The target is thioredoxin, with this sequence: MSDKIKHVTDASFEADVLQAQGPVLVDYWAEWCGPCKMIAPVLDDIAATYEGKLTVAKLNIDENQETPAKHGVRGIPTLMLFKNGNVEATKVGALSKSQLAAFLDAHL

The starting binder was a 77-residue minibinder: DEEREYEYYIERDSFGNVDVEVYDGDKLPFYFQFDAGDRRNKKLVRRAIRFARRIMRRDGIDDPEMVEKLERLLNSQ

Modelled complex:
């Protein structure tokens, strides 16, 4: 797991995501989710590529159950882009790097 | 067909992973996959089932037969 990825919890979500000064891409994941593990290197690449423009965060849904419920997460992986404390866009399912980059470029 | 509101697919793939897909019309609204190759996957499987049950109850999906099928697939050898 890249040291550029911020690990957030239900307790830290307000400060780390909703009150963040820039866009935050939140990855909802769990250990039992095969596709979640397949996109981890894609997220590492994105975090490096968008350094200074975007914060990439991960939230473990087994350990943090309140935040996924509040934001209507229905499956994983789910990528949710927050801007100024609001959900800007959501993608469900695994994405390639080019698909994720296109998604981010459309909303940043 | 616009009446394909809820279609349930629960299957074990050739790698032993269990896929759960619930389609809401033409969208892919509910999806996750278990990694069943680890000897400790039963504990992880129970966590995944709890997540699925929570989401189904929250979203008003009342299908106990789907939940029972998932449990049988994950608890079988």
């Amino acid at each position: 797991m890249s040291d550029k990825i911020k690990h957030v919890t239900d307790a830290s979500f307000e400060a780390d995501v909703l009150q963040a000064q820039g866009p935050v891409l939140v990855d909802y994941w769990a250990e039992w989710c095969g596709p979640c593990k397949m996109i981890a290197p894609v997220l590492d690449d994105i975090a490096a590529t968008y350094e200074g423009k975007l914060t990439v965060a991960k939230l473990n849904i087994d350990e943090n159950q309140e935040t996924p419920a509040k934001h209507g997460v229905r499956g994983i992986p789910t990528l949710m882009l927050f801007k100024n404390g609001n959900v800007e866009a959501t993608k469900v399912g695994a994405l390639s790097k080019s698909q994720l980059a296109a998604f981010l470029d459309a909303h940043l | 067909d616009e009446e394909r509101e809820y279609e349930y697919y629960i299957e074990r793939d050739s790698f032993g992973n269990v896929d759960v897909e619930v389609y809401d019309g033409d969208k892919l609204p509910f999806y996750f996959q278990f990694d069943a190759g680890d000897r400790r996957n039963k504990k992880l499987v129970r966590r995944a089932i709890r997540f699925a049950r929570r989401i189904m109850r929250r979203d008003g999906i009342d299908d106990p037969e789907m939940v029972e099928k998932l449990e049988r697939l994950l608890n079988s050898q």

Every structure and every effect on binding described here was predicted by computation, and none was measured.

## Step 1: I55V

The first mutation, I55V, shortened a hydrophobic side chain in the binder's first helix. The starting design had no reliable placement on thioredoxin, so I55 had no known contacts. Predicted binding was essentially unchanged. The variant was just as hard to place, and the starting design remained the current lead.

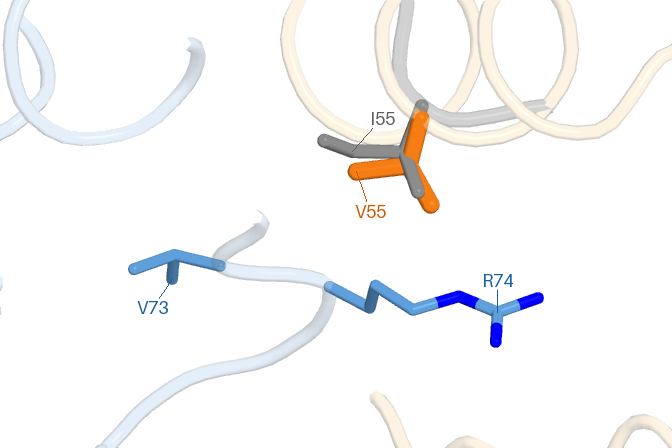
I55V near the target's V73 and R74, with the old side chain in gray, the new one in orange and target residues in blue. Only one of the repeated predictions is pictured each time, with dashes for its possible hydrogen bonds; the description keeps to bonds found in a majority of the models.

## Step 2: R54K

Next door in the helix, R54K exchanged one positive side chain for another, again with no established contacts to go on. Predicted affinity fell, and the mutation was dropped. Lysine offers fewer hydrogen bonds than arginine, but with neither complex well defined, the cause was unclear.

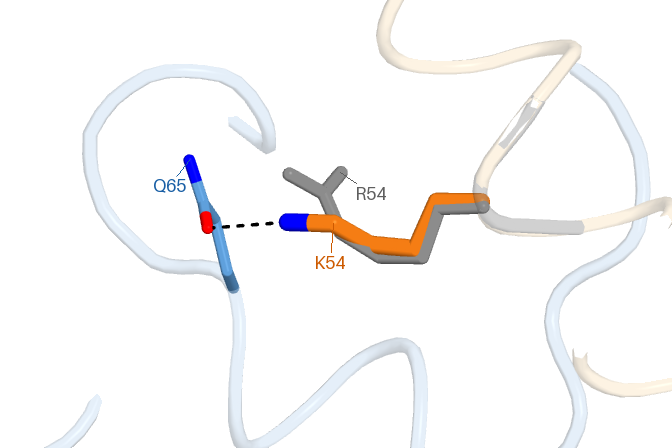
R54K beside the target's Q65.

## Step 3: I55P

I55P put proline in the same helix, where the isoleucine still had no known partner. This version was less likely to bind, by the model, and its position stayed uncertain. Proline cannot donate a backbone hydrogen bond, so it may have disturbed the helix in a way that valine had not.

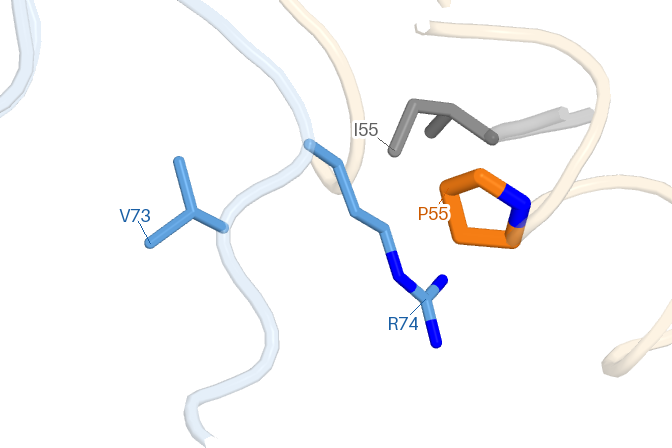
I55P with the target's V73 and R74.

## Step 4: D35Q

D35Q removed a negative charge from a binder loop whose contacts could not be assigned. The predicted effect on binding was negligible. No dependable binding mode emerged, and the aspartate stayed.

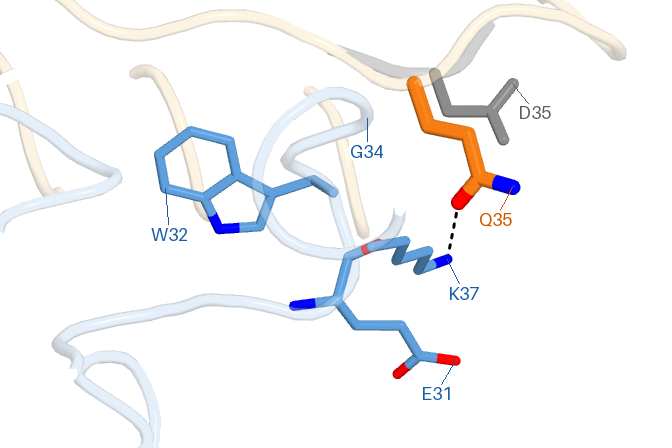
D35Q alongside the target's E31, W32, G34 and K37.

## Step 5: Y31D

In the binder's third strand, Y31D replaced a large aromatic ring, with no known partner, by a small acid. Predicted affinity held about level, and the mutation was not kept. With no settled interface in either design, the result said little about what this position preferred.

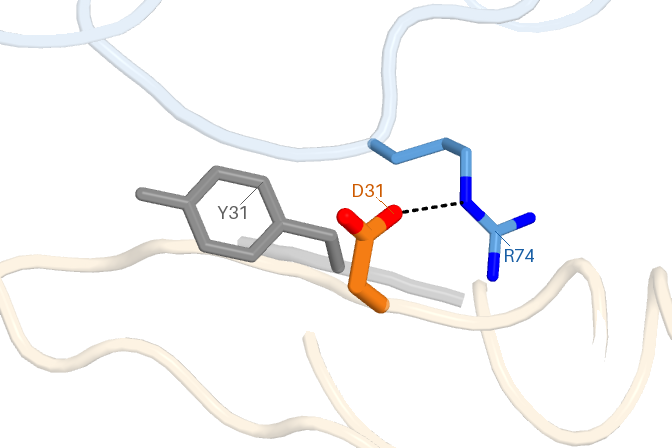
Y31D near the target's R74, with the old binder overlaid on the new pose.

## Step 6: F34N

Further along that strand, F34N swapped a hydrophobic ring for a small polar amide. What the ring touched was unknown. The change was expected to hurt, and the complex remained poorly defined. Asparagine offers little nonpolar surface and is a poor strand former, either of which might have mattered.

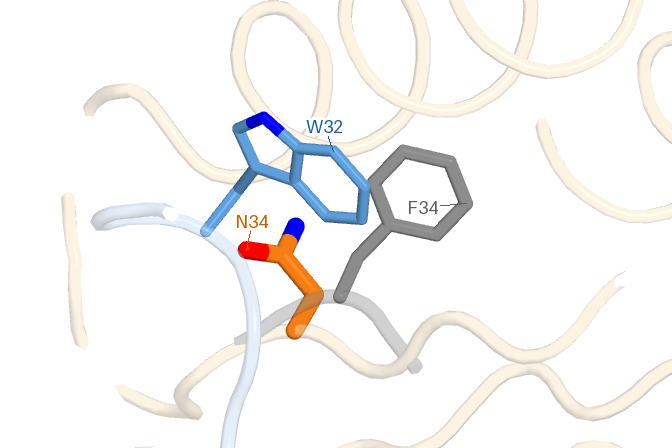
F34N next to the target's W32.

## Step 7: D59E

D59E lengthened an acidic side chain in the first helix by one carbon. The aspartate had no contacts that could be trusted. Predicted binding was stronger, and this design became the current lead.

The binder now had a credible position on thioredoxin, with E59 lying against the target's R74 and forming a salt bridge to it. The extra reach probably let the opposite charges meet, helping to settle the binder in one orientation.

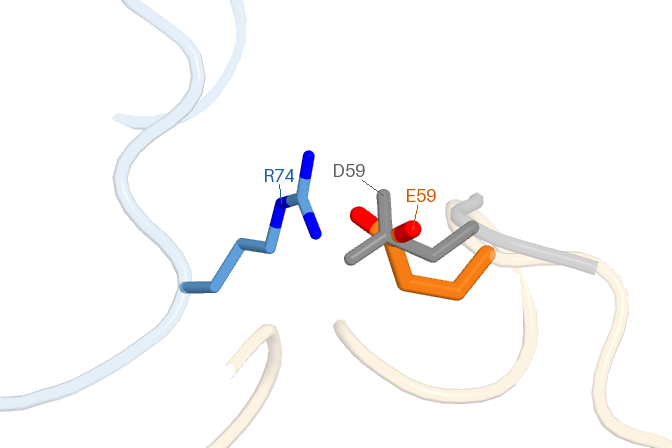
D59E and the target's R74.

## Step 8: F32V

The binder's F32, in the third strand, rested against the target's W32. F32V cut it down to a small branched side chain, a change predicted to destabilize the complex.

Valine still reached the tryptophan, and the binder's Y31 picked up the target's V92. However, the binder's K27 left the target's R74, and its Q33 lost a backbone hydrogen bond to the target's G34. The full ring may have been needed to seat the strand. F32 was retained.

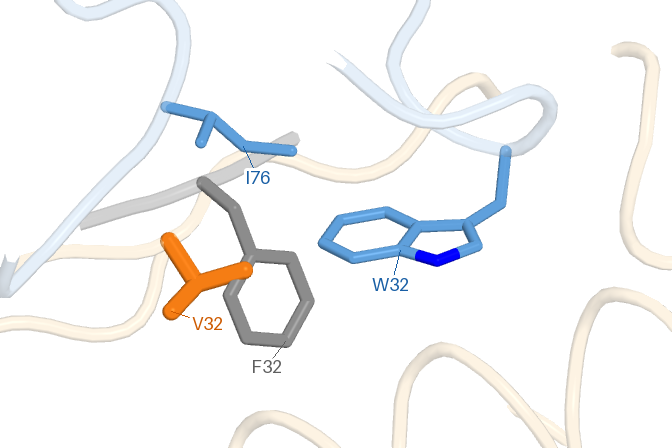
F32V with the target's W32 and I76.

## Step 9: F32Y

F32Y kept the ring that leaned on the target's W32 and added a hydroxyl. Predicted affinity dropped, so the current lead stood. Tyrosine touched the same tryptophan, and the contacts gave no explanation. Perhaps the site had no room or polar partner for the hydroxyl.

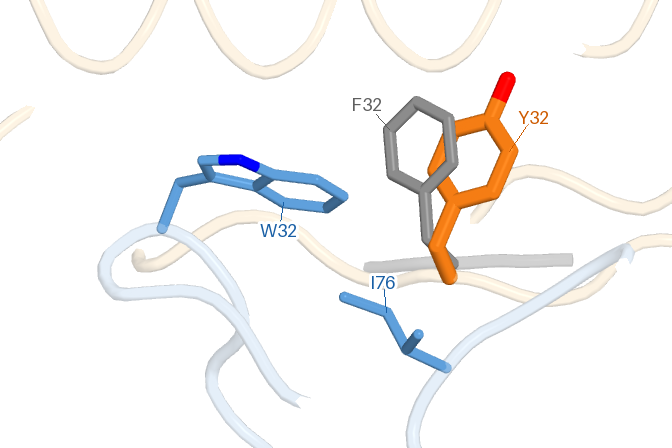
F32Y beside the target's W32 and I76.

## Step 10: E59Q

E59Q neutralized the glutamate that was paired with the target's R74, while keeping its length. The model rated the result less likely to bind.

Glutamine still lay against the arginine, but the salt bridge was gone, as was the contact between the binder's K27 and that same arginine. Together with step 7, this suggested that position 59 needed both reach and negative charge. The glutamate stayed.

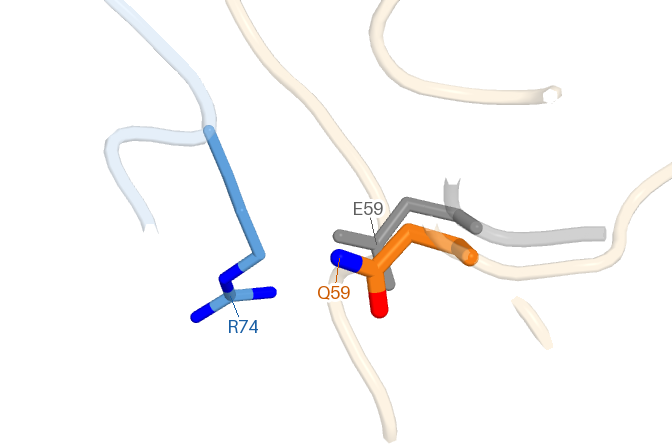
E59Q next to the target's R74.

## Step 11: Q33E

The binder's Q33, in the third strand, made a backbone hydrogen bond with the target's G34 and sat against its P35. Q33E gave it a negative charge with little change in shape. Predicted affinity rose, and the mutation joined D59E in the current lead.

Glutamate made the same contacts, so they did not account for the gain. One possibility is electrostatics: those target residues lie at the start of a helix, where negative charge is often welcome.

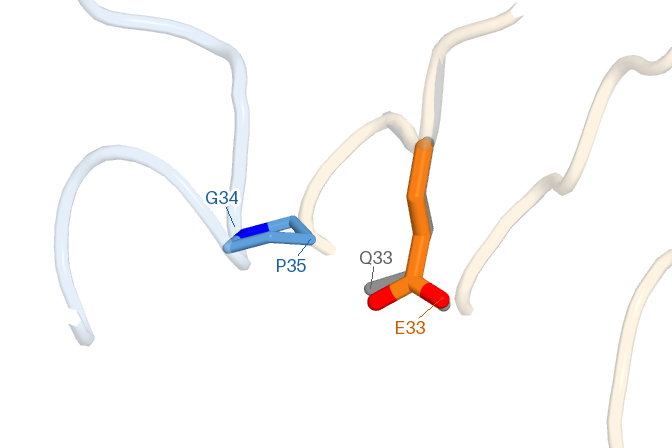
Q33E with the target's G34 and P35.

## Step 12: Y31F

Y31F took the hydroxyl off the binder's Y31, which touched the target's I76 and shared a backbone hydrogen bond with it. This was predicted to stabilize the complex, and the current lead now carried Y31F/Q33E/D59E.

F31 kept its hold on I76 and added a backbone hydrogen bond to the target's R74. It also nestled against the target's G75, P77, V92 and G93. That patch is largely nonpolar, and the ring could probably sink further into it without a hydroxyl to bury.

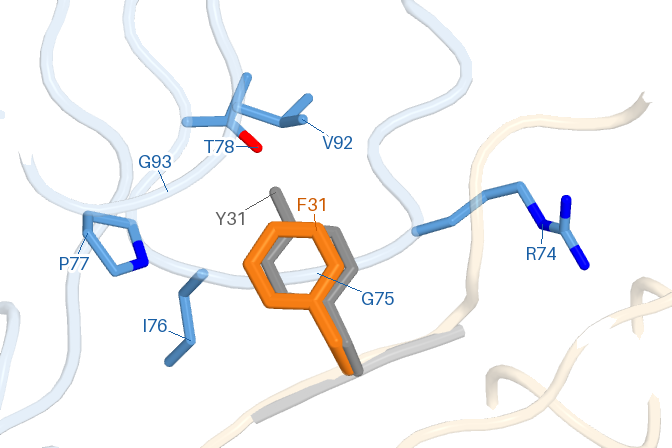
Y31F among the target's R74, G75, I76, P77, T78, V92 and G93.

## Step 13: F34I

Like F32, the binder's F34 pressed against the target's W32. F34I kept the position hydrophobic but removed the ring. Predicted binding was much weaker, and the mutation was discarded.

Isoleucine only grazed the tryptophan. The neighboring binder residue, D35, lost both its backbone hydrogen bond to the target's W32 and its contact with the target's G34. A new contact between the binder's F51 and the target's G75 did not compensate. With asparagine also predicted to hurt here, a broad aromatic face seemed to matter more than hydrophobicity alone.

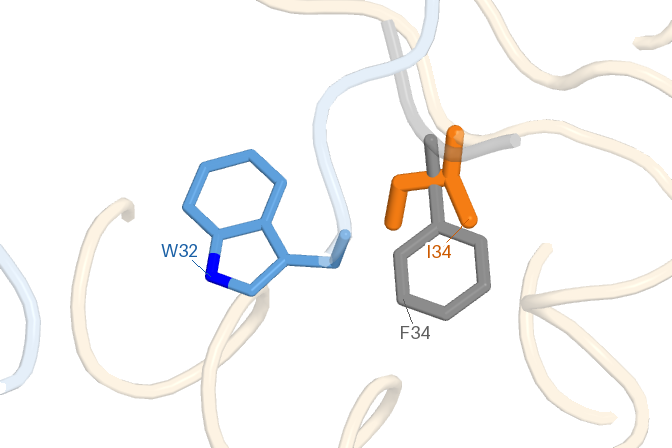
F34I beside the target's W32.

## Step 14: P29V

P29V altered the binder loop leading into the third strand, where the proline only brushed the target's R74. Predicted affinity fell sharply, so the proline stayed.

Valine made equally little contact, but things shifted around it. The binder's F31 left the target's P77 and gained its R74, while the binder's K27 lost that arginine. The binder's N41 and F51 picked up the target's W32 and G75, respectively. Proline's rigid backbone had probably been holding the loop in a shape that positioned F31.

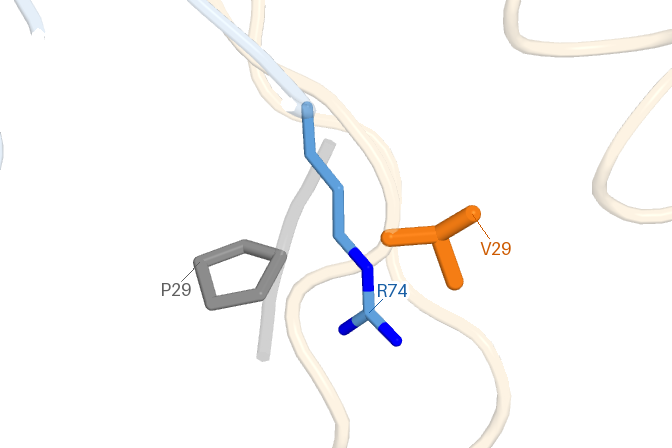
P29V near the target's R74, with the old binder superimposed on the new pose.

## Step 15: F32Y

F32Y was tried again, now on a lead carrying E33 and F31, with F32 still against the target's W32. This time it was expected to hurt badly, and it was again left out.

Tyrosine kept the tryptophan contact, but the binder's F31 lost the target's P77, while its F51 gained the target's G75. Accommodating the hydroxyl may have nudged the strand, costing more now that F31 had a close fit to lose.

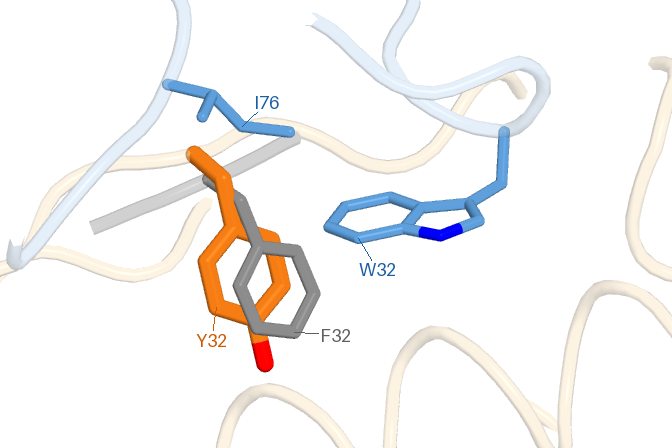
F32Y in the updated binder, with the target's W32 and I76.

## Step 16: R58K

In the binder's first helix, R58 lay against the target's A69 and donated a hydrogen bond to the backbone of its V73. R58K kept the charge on a shorter side chain. Predicted binding weakened, and arginine was retained.

Lysine scarcely reached A69 and missed the hydrogen bond, and the binder's F31 again came off the target's P77. New hydrogen bonds from the binder's R50 to the target's D62 backbone, and from its R54 to the target's Q65, were not enough. Arginine's length and flat hydrogen-bonding tip apparently mattered beyond its charge.

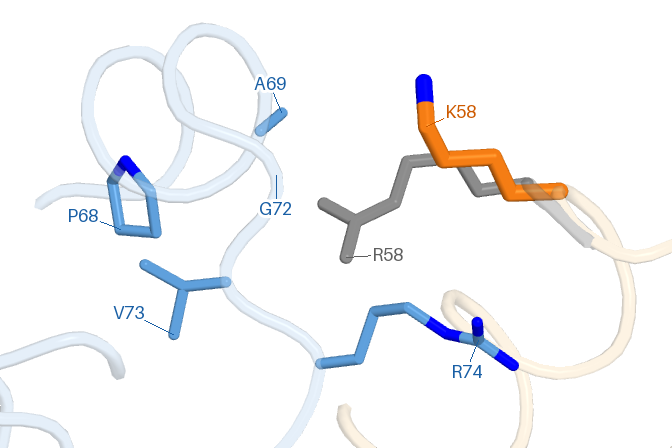
R58K with the target's P68, A69, G72, V73 and R74.

## Step 17: E33D

E33D shortened the binder glutamate that touched the target's P35 and was hydrogen-bonded through its backbone to the target's G34. The model found this variant far less likely to bind, and it was set aside.

Aspartate still met P35, but the backbone bond disappeared, along with the contact between the binder's F31 and the target's P77. Aspartate suits strands less well than glutamine or glutamate, both of which had made that bond, so it may have distorted the binder's edge.

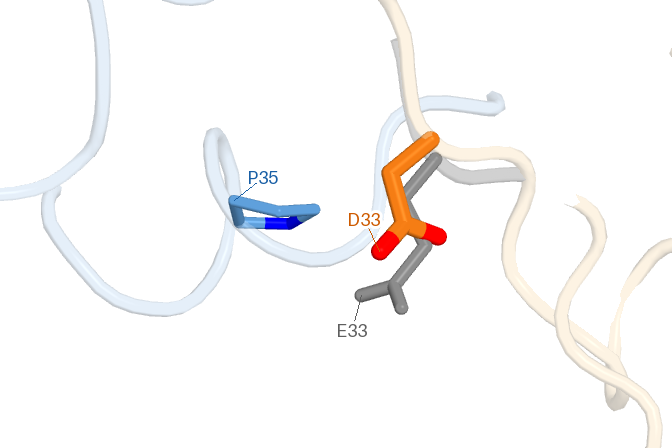
E33D next to the target's P35.

## The resulting design

The best design was the one from step 12, carrying Y31F/Q33E/D59E. Its predicted binding was far stronger than that of the start, and its modelled interface was well defined.

Its sequence was: DEEREYEYYIERDSFGNVDVEVYDGDKLPFFFEFDAGDRRNKKLVRRAIRFARRIMRREGIDDPEMVEKLERLLNSQ

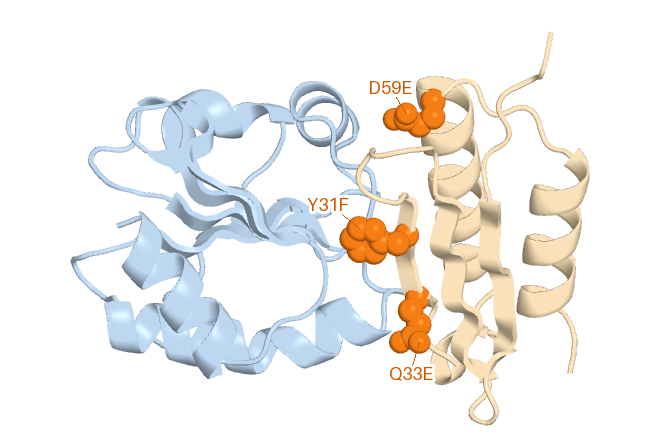
The final complex, with thioredoxin in pale blue, the binder in pale orange and the side chains that differ from the start as orange spheres.

## What thioredoxin wants from a binder

The predictions favored a binder strand whose backbone hydrogen-bonds to the target at W32, G34, R74 and I76. On that strand, position 31 did best with phenylalanine, filling the nonpolar patch around the target's I76, P77 and V92. Positions 32 and 34 both favored phenylalanine against the target's W32, which was also surrounded by the binder's L44, A48 and F51. At position 33, glutamate came out ahead of both glutamine and aspartate.

On the helix, the model preferred long charged side chains: glutamate at 59 to pair with the target's R74, and arginine at 58 to reach the backbone of its V73. The binder's D35 and D38 also formed salt bridges with the target's K37, although neither was varied once the interface had taken shape.

The predictions argued against hydroxyls on the rings at 31 and 32, smaller side chains at 32 and 34, and shortening or neutralizing the acids at 33 and 59. They also disfavored lysine at 54 or 58, proline within the helix, and replacing the loop proline at 29, which appeared to support the interface while hardly touching the target.